# A minibinder against a FixJ family response regulator

The binder covered a surface of helices and loops on a FixJ family two-component response regulator from Povalibacter. Hydrophobic helix residues lay beside a proline-containing loop, with a cluster of acidic residues, histidines and a lysine to one side.

Target sequence: MADRGRIVIVEDDPGLNQAVLRLLQAAGFEAVGFDTATAALADQSARKTACLVVDVHLADMTGYEFLHRLSLAGPLPPVIIVTAHDNASSRRQAQSIGAAEYLTKPFPGRLLVDAVKRIVTESSAKS

Starting minibinder, 73 residues: PLKSFEDFIPQKLAEFQKEFEKEMIEEAKKMGVNSPEELKLEREIIPKATYSTLRELVEYDPEFRKIYEEALQ

This is the structural model for those sequences.
Amino acid sequence: MADRGRIVIVEDDPGLNQAVLRLLQAAGFEAVGFDTATAALADQSARKTACLVVDVHLADMTGYEFLHRLSLAGPLPPVIIVTAHDNASSRRQAQSIGAAEYLTKPFPGRLLVDAVKRIVTESSAKS
Amino acid sequence: PLKSFEDFIPQKLAEFQKEFEKEMIEEAKKMGVNSPEELKLEREIIPKATYSTLRELVEYDPEFRKIYEEALQ
């Protein structure tokens, strides 16, 4: 069985968090979800992931603040930004952190799976 | 205690949500999602992503929030 790498999801909506986990697991990825940015920061696993999927609007802080805090401890893994509110400010922040992908909700699950597959392939080639 | 978005989606927004979900399913099919198993996963994730979108727009988009508040009356 091919190991496609571990994916970390930070999403405060529990239904969406679970649906994304099932989608990625069906695609062959090990996936771990966090309901808060604080929990993800405490676990340390977000820094050692093949791909980090982050919702911009989290209950405890923005996804960009989360990524800023994560970056203080070392380089970020490849990041997919997910947002319902696409605007110039959000796109500038995604560019500033060097996000590998920027997805506007809602989206077909296939779009997320394809983005994760591409990113994991690129990440394994460089590590 | 205030109503949450989970407890009430005005009929106007629910109709819009259903139409948008249908369009997203068709987009998935165009991308090659054809098997019953893959479609089952899409039918789970698309409504949840749409709900999450609506919740965030009500909270963070003033024009969308006005539409939502008008629908409550």

Every statement about binding comes from a predicted interface, with structures and outcomes alike computed rather than measured.

At the start, the binder's helix 2 lay against the target's P106–P108 loop. Its helix 3 ran from the target's R110, past A19 and L23, to K105 and H57. In each round, a script chose mutations and applied them to the running best.

## Helix 3 and the loop before it

Round 1 combined L41→R, E42→N and S52→G, and was predicted to weaken binding greatly. In the starting binder, L41 had rested on the target's L23, E42 had hydrogen-bonded to the backbone of target G109 and R110, and S52 to target K105. The variant could not be placed reliably, so its contacts were unknown. Lost hydrogen bonds, a charge beside a leucine and a helix-loosening glycine were all plausible causes.

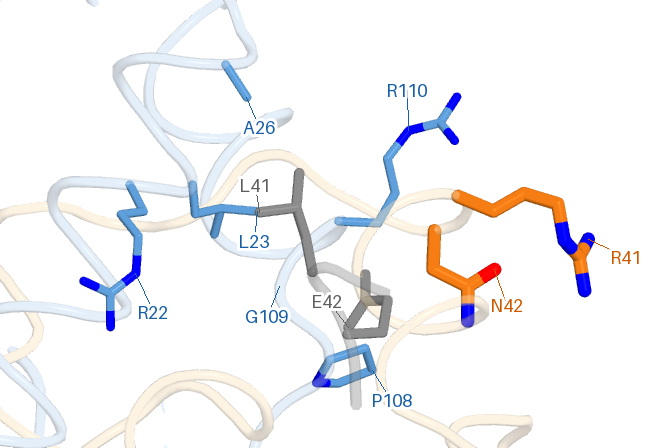
E42→N and L41→R laid onto the earlier design's pose near target L23, G109 and R110, with old side chains gray, new ones orange and target residues blue. In every panel, a dashed line is a polar contact in that particular model; the text counts only contacts that most of the models share.

Round 2 made the single mutation V33→L, which ranked far lower than the start. The valine, in the loop between binder helices 2 and 3, had leaned against the target's R110. With leucine, no dependable binding arrangement emerged. Leucine is only one carbon larger but branches farther from the backbone, so the loop may have needed valine's compact shape; the contacts alone did not explain so large a loss.

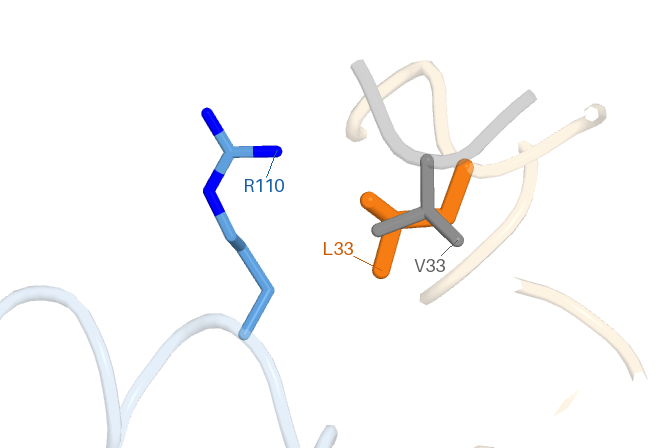
V33→L beside the target's R110.

## The surface around target K105 and H85

Round 3 tried T53→E in helix 3, and predicted affinity was lower. The threonine had touched the target's A84, K105 and P106 and hydrogen-bonded to the K105 backbone. Glutamate kept those neighbours but lost the bond, perhaps because it lacks threonine's short, hydrogen-donating hydroxyl. Binder M31 also left target P108. New contacts from binder S52 to target D13 and from binder E56 to the target's A84 backbone apparently did not compensate.

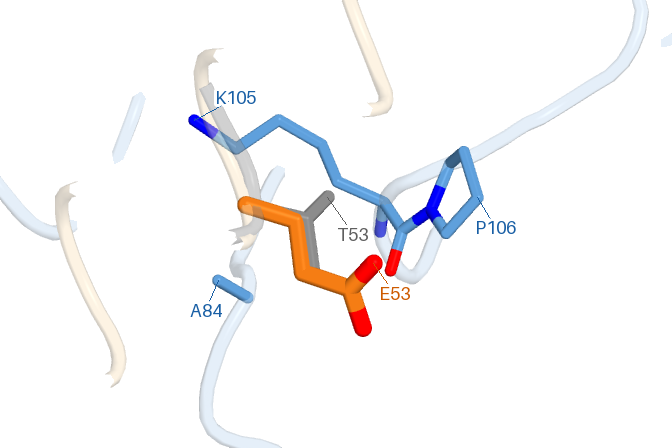
T53→E with the target's A84, K105 and P106.

Round 4 tried Y60→T, farther along helix 3, and predicted affinity was higher. The tyrosine had lain against the target's H57, whereas threonine hydrogen-bonded to its H85. Binder E56 also came against that histidine, while binder T53 moved off target A84. A small hydroxyl side chain is a natural partner for histidine, and the new bond may have accounted for the gain. The T60 design became the running best.

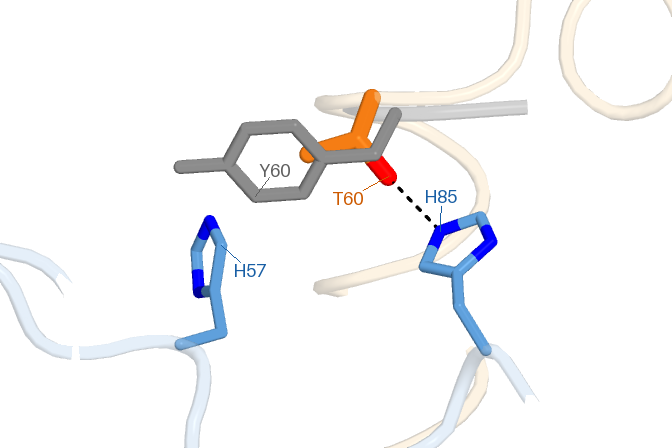
Y60→T with the target's H57 and H85.

## Along the face of helix 3

In round 5, E42→Q, I45→G and S52→Q together brought a large predicted loss. Binder I45 had sat among the target's A19, V20, L23 and G109, flanked by the hydrogen bonds of binder E42 and S52. The variant's position on the target was uncertain. Glycine removes a hydrophobic side chain entirely and tends to destabilize helices, although its effect could not be separated from those of the glutamines.

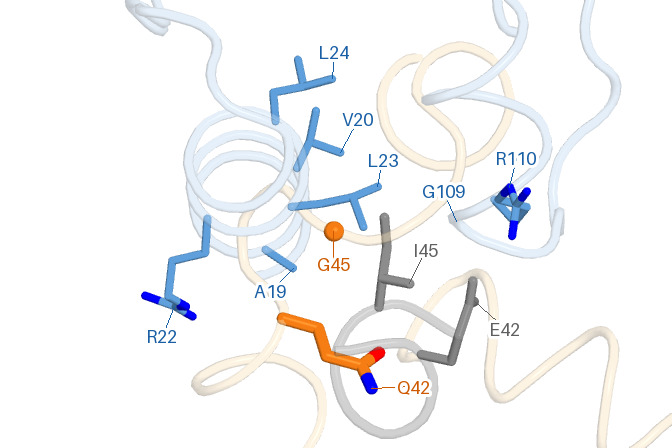
I45→G and E42→Q superimposed on the earlier design's pose, near target A19, V20, L23, G109 and R110.

Round 6 introduced L57→Q, which ranked lower. In the running best, this leucine had lain against the target's H85. Glutamine instead hydrogen-bonded to the backbone of target A84. Binder T53 regained its contact with that alanine, and binder M31 lost target P108. The result suggested that the new polar bond was worth less than nonpolar cover for the histidine ring.

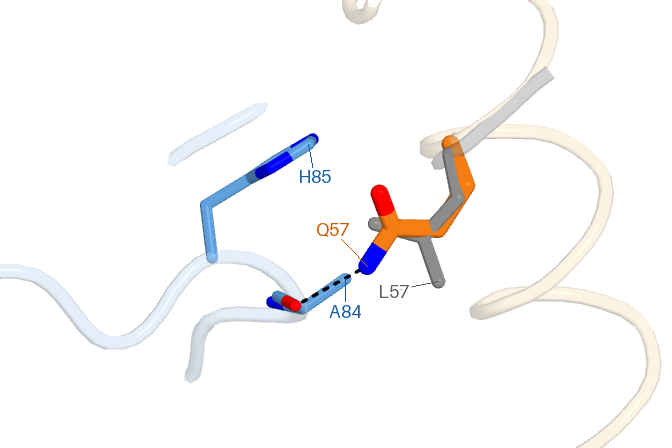
L57→Q beside the target's A84 and H85.

Round 7 combined E44→L, T50→L and T60→Q, and predicted affinity was much lower. Binder E44 had touched the target's A19 and formed a salt bridge with its R22. Binder T50 had only grazed target P106, and binder T60 had held the bond to target H85. No trustworthy complex was obtained. Leucine cannot form the salt bridge, but added bulk at position 50 or a longer side chain at 60 could also have hurt.

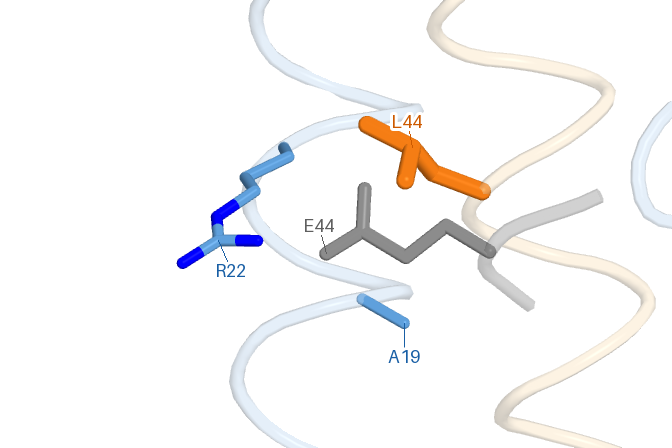
E44→L with the target's A19 and R22.

## The acidic pocket at target D55

Round 8 reversed a charge in helix 3 with E56→K, which was predicted to weaken binding. The glutamate had formed a salt bridge with the target's K105 and touched its H57, A84 and H85, despite lying near the like charge of its D55. Lysine formed salt bridges with target E11, D12 and D55 and bonded to the H57 backbone. However, it lay near the positive target K105, and binder T60 lost its bond to target H85. Those costs seemed to outweigh the attraction of the acidic cluster.

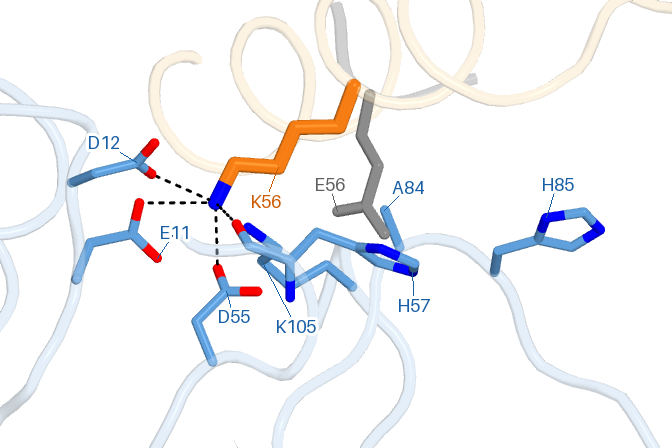
E56→K among the target's E11, D12, D55, H57, H85 and K105.

Round 9 made L41→I, K48→Y and E56→L, and the design ranked far lower. Binder L41 had met the target's L23, and binder K48 had stretched across target G15, L16 and A19. The new side chains could not be located with confidence. Leucine at 56 gave up the charge that paired with target K105, a likely cost in so polar a site, though the other mutations may have contributed.

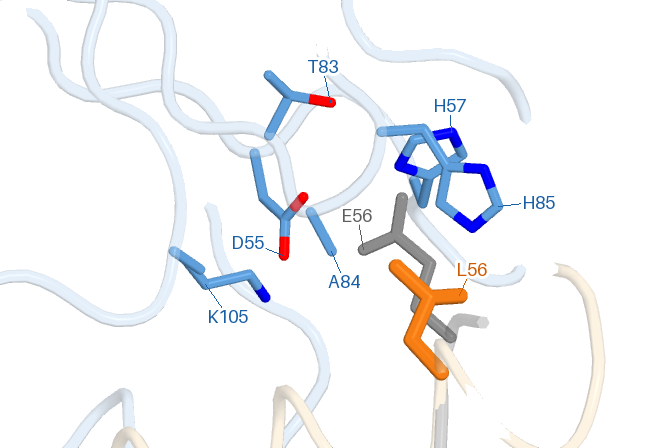
E56→L with the target's D55, H57, A84, H85 and K105.

## The proline loop and its neighbours

Round 10 placed M24→N in helix 2, for a large predicted loss. The methionine had spread over the target's P106, F107 and P108. Asparagine made no persistent contact with the target, and binder M31 also slipped off target P108. In this design, the shorter polar side chain apparently could not replace methionine's flexible hydrophobic reach.

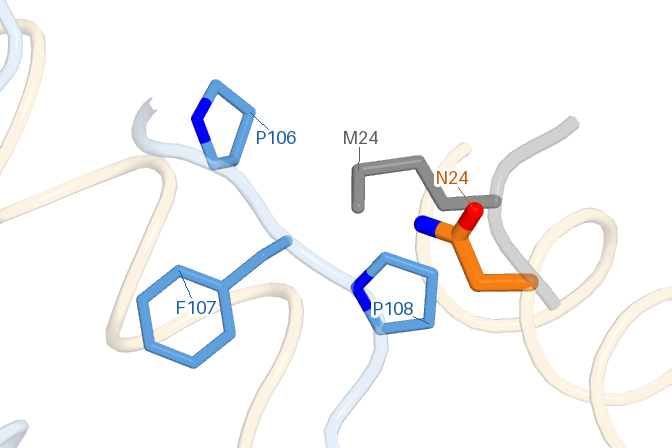
M24→N beside the target's P106, F107 and P108.

Round 11 combined A28→I, G32→S and E38→W, and was predicted to weaken binding sharply. Binder A28 in helix 2 and G32 in the following loop had only brushed the target's P108 and R110, respectively. Binder E38 in helix 3 had formed a salt bridge with that arginine. The variant had no well-defined placement. Losing the charge pair, crowding the proline or restricting a glycine turn could each have been responsible.

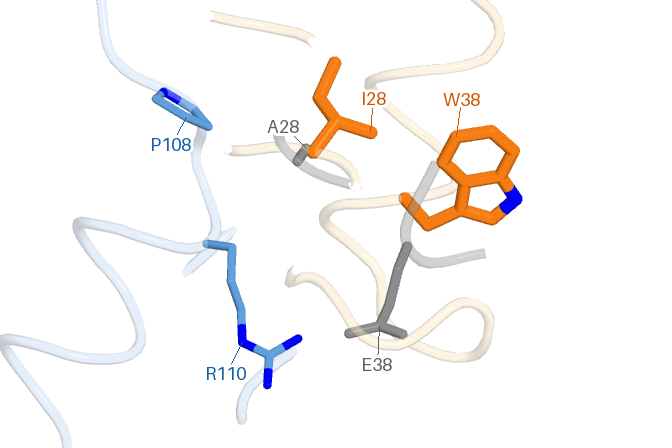
E38→W and A28→I laid onto the earlier design's pose, with target P108 and R110.

Round 12 made I45→F in helix 3, which was predicted to strengthen binding. Like isoleucine, phenylalanine touched the target's A19, L23 and G109. It gave up target V20 but reached L16, F107 and P108, so the larger ring appeared to fill the hydrophobic space between the target's helix and loop more fully. Binder S52 gained contact with target L16, while binder L41 and E44 lost their packing against target L23 and A19, respectively. F45 was carried forward alongside T60.

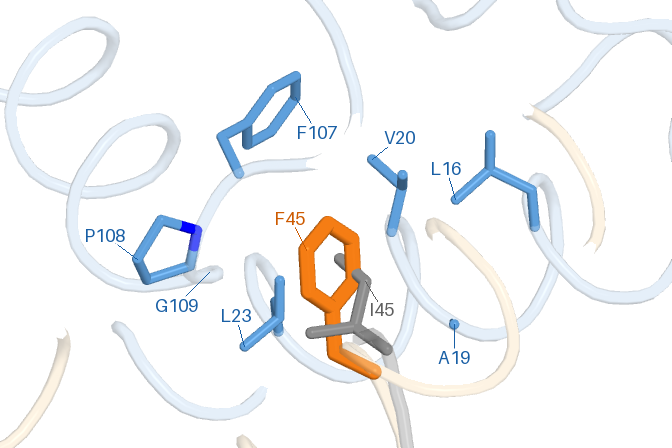
I45→F among the target's L16, A19, V20, L23, F107, P108 and G109.

Round 13 tried F20→Y in helix 2, and predicted affinity was essentially unchanged. Either ring rested on the target's P106, a common pairing of aromatic and proline. The added hydroxyl found no partner on the target, and binder M31 lost contact with target P108. The running best kept F20.

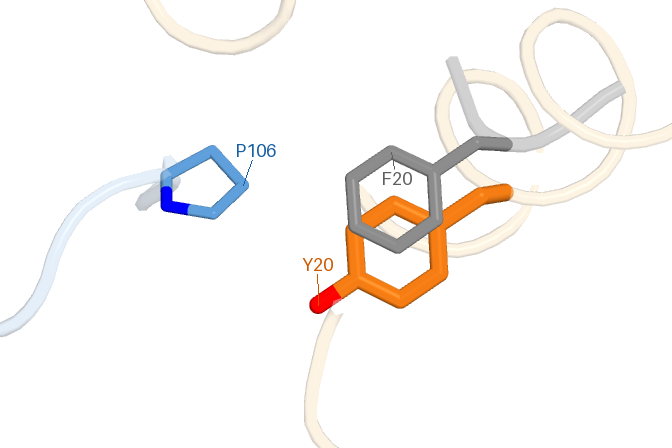
F20→Y beside the target's P106.

Round 14 combined M24→N, T50→S and T60→Y, for a predicted gain. This time binder N24 lay against the target's P106, F107 and P108 and hydrogen-bonded to the F107 backbone. Binder S50, like the threonine before it, only skimmed target P106. The restored binder Y60 touched target H57 and H85 and bonded to the latter through its own backbone. Elsewhere, binder A28 replaced M31 against target P108, binder T53 met target A84, and binder E56 traded packing against target H85 for a hydrogen bond to target T83.

All three mutations were carried forward, and none could be credited alone. Asparagine at 24 had ranked far lower in round 10, and threonine had outranked tyrosine at 60 in round 4. Possibly F45 and the accompanying mutations seated the binder so that asparagine could reach the loop.

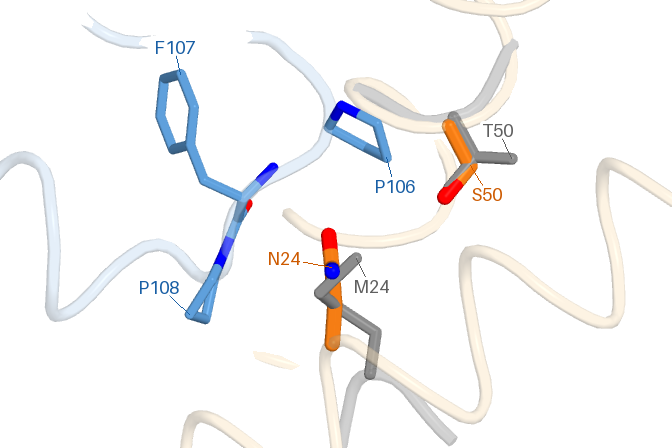
M24→N and T50→S with the target's P106, F107 and P108.

Round 15 made N24→H, which ranked lower than the new running best. Histidine still touched the target's P106, F107 and P108, but its hydrogen bond went to the backbone of P106 instead of F107. The smaller amide may have matched the geometry of the loop better than the ring did.

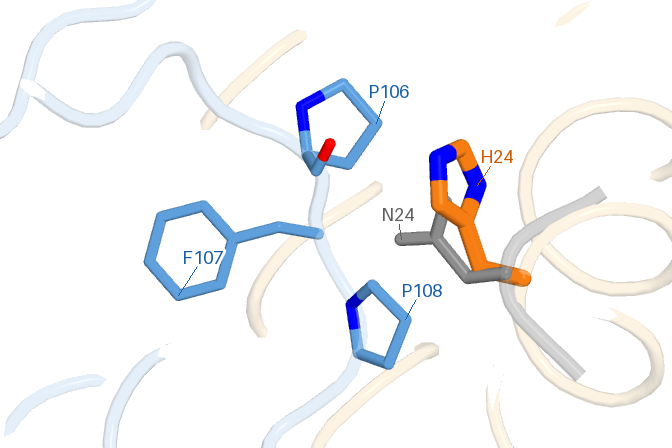
N24→H beside the target's P106, F107 and P108.

## The helix surface at target L16

Round 16 tried K48→S in helix 3, and the design ranked about the same. The lysine had lain across the target's G15, L16 and A19, whereas serine reached only L16. Neither the longer chain nor its charge seemed to add much here. The running best kept K48.

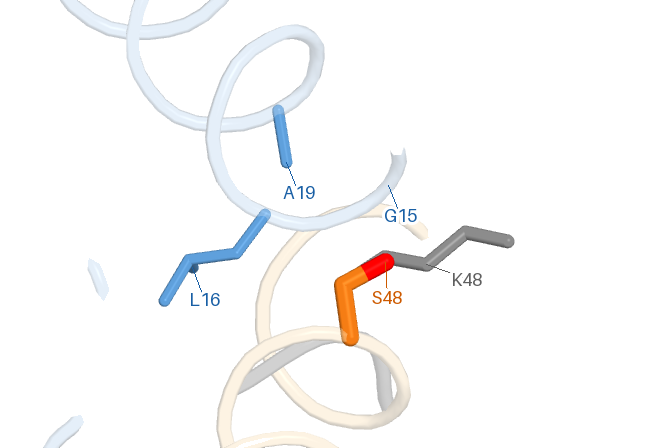
K48→S with the target's G15, L16 and A19.

## The interface as a whole

The best design overall was the one from round 14, which ranked far higher than the start and had a confidently predicted interface. It carried M24→N, I45→F and T50→S, with position 60 back at tyrosine.

Final sequence: PLKSFEDFIPQKLAEFQKEFEKENIEEAKKMGVNSPEELKLEREFIPKASYSTLRELVEYDPEFRKIYEEALQ

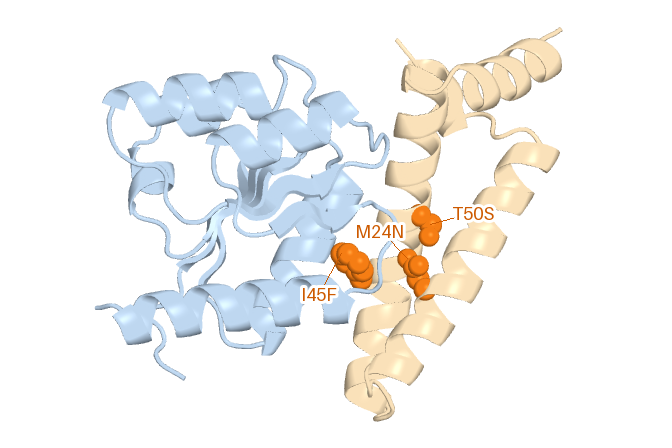
The whole final complex, with the target pale blue, the binder pale orange and the side chains that differ from the start as orange spheres.

The predictions favored a large hydrophobic ring at binder position 45, spanning the target's L16, A19 and L23 and its F107–G109 segment. Against the proline loop, they accepted phenylalanine or tyrosine at 20. Position 24 depended on its setting: methionine ranked far above asparagine in an earlier design, while the best design used asparagine bonded to the target backbone.

Around that centre, the favored designs kept polar anchors: binder E38 and E42 at the target's G109 and R110, and binder S52, T53 and E56 at target K105. They also kept a compact valine at 33 and a nonpolar leucine at 57. Position 60 engaged target H85 as either threonine or tyrosine, and position 48 tolerated serine.

The predictions disfavored leucine at 33, glutamate at 53, lysine at 56, glutamine at 57 and histidine in place of N24. They also argued against combinations that replaced any of the binder's glutamates at 38, 42, 44 or 56: each such design ranked far lower, although no single mutation in them could be blamed.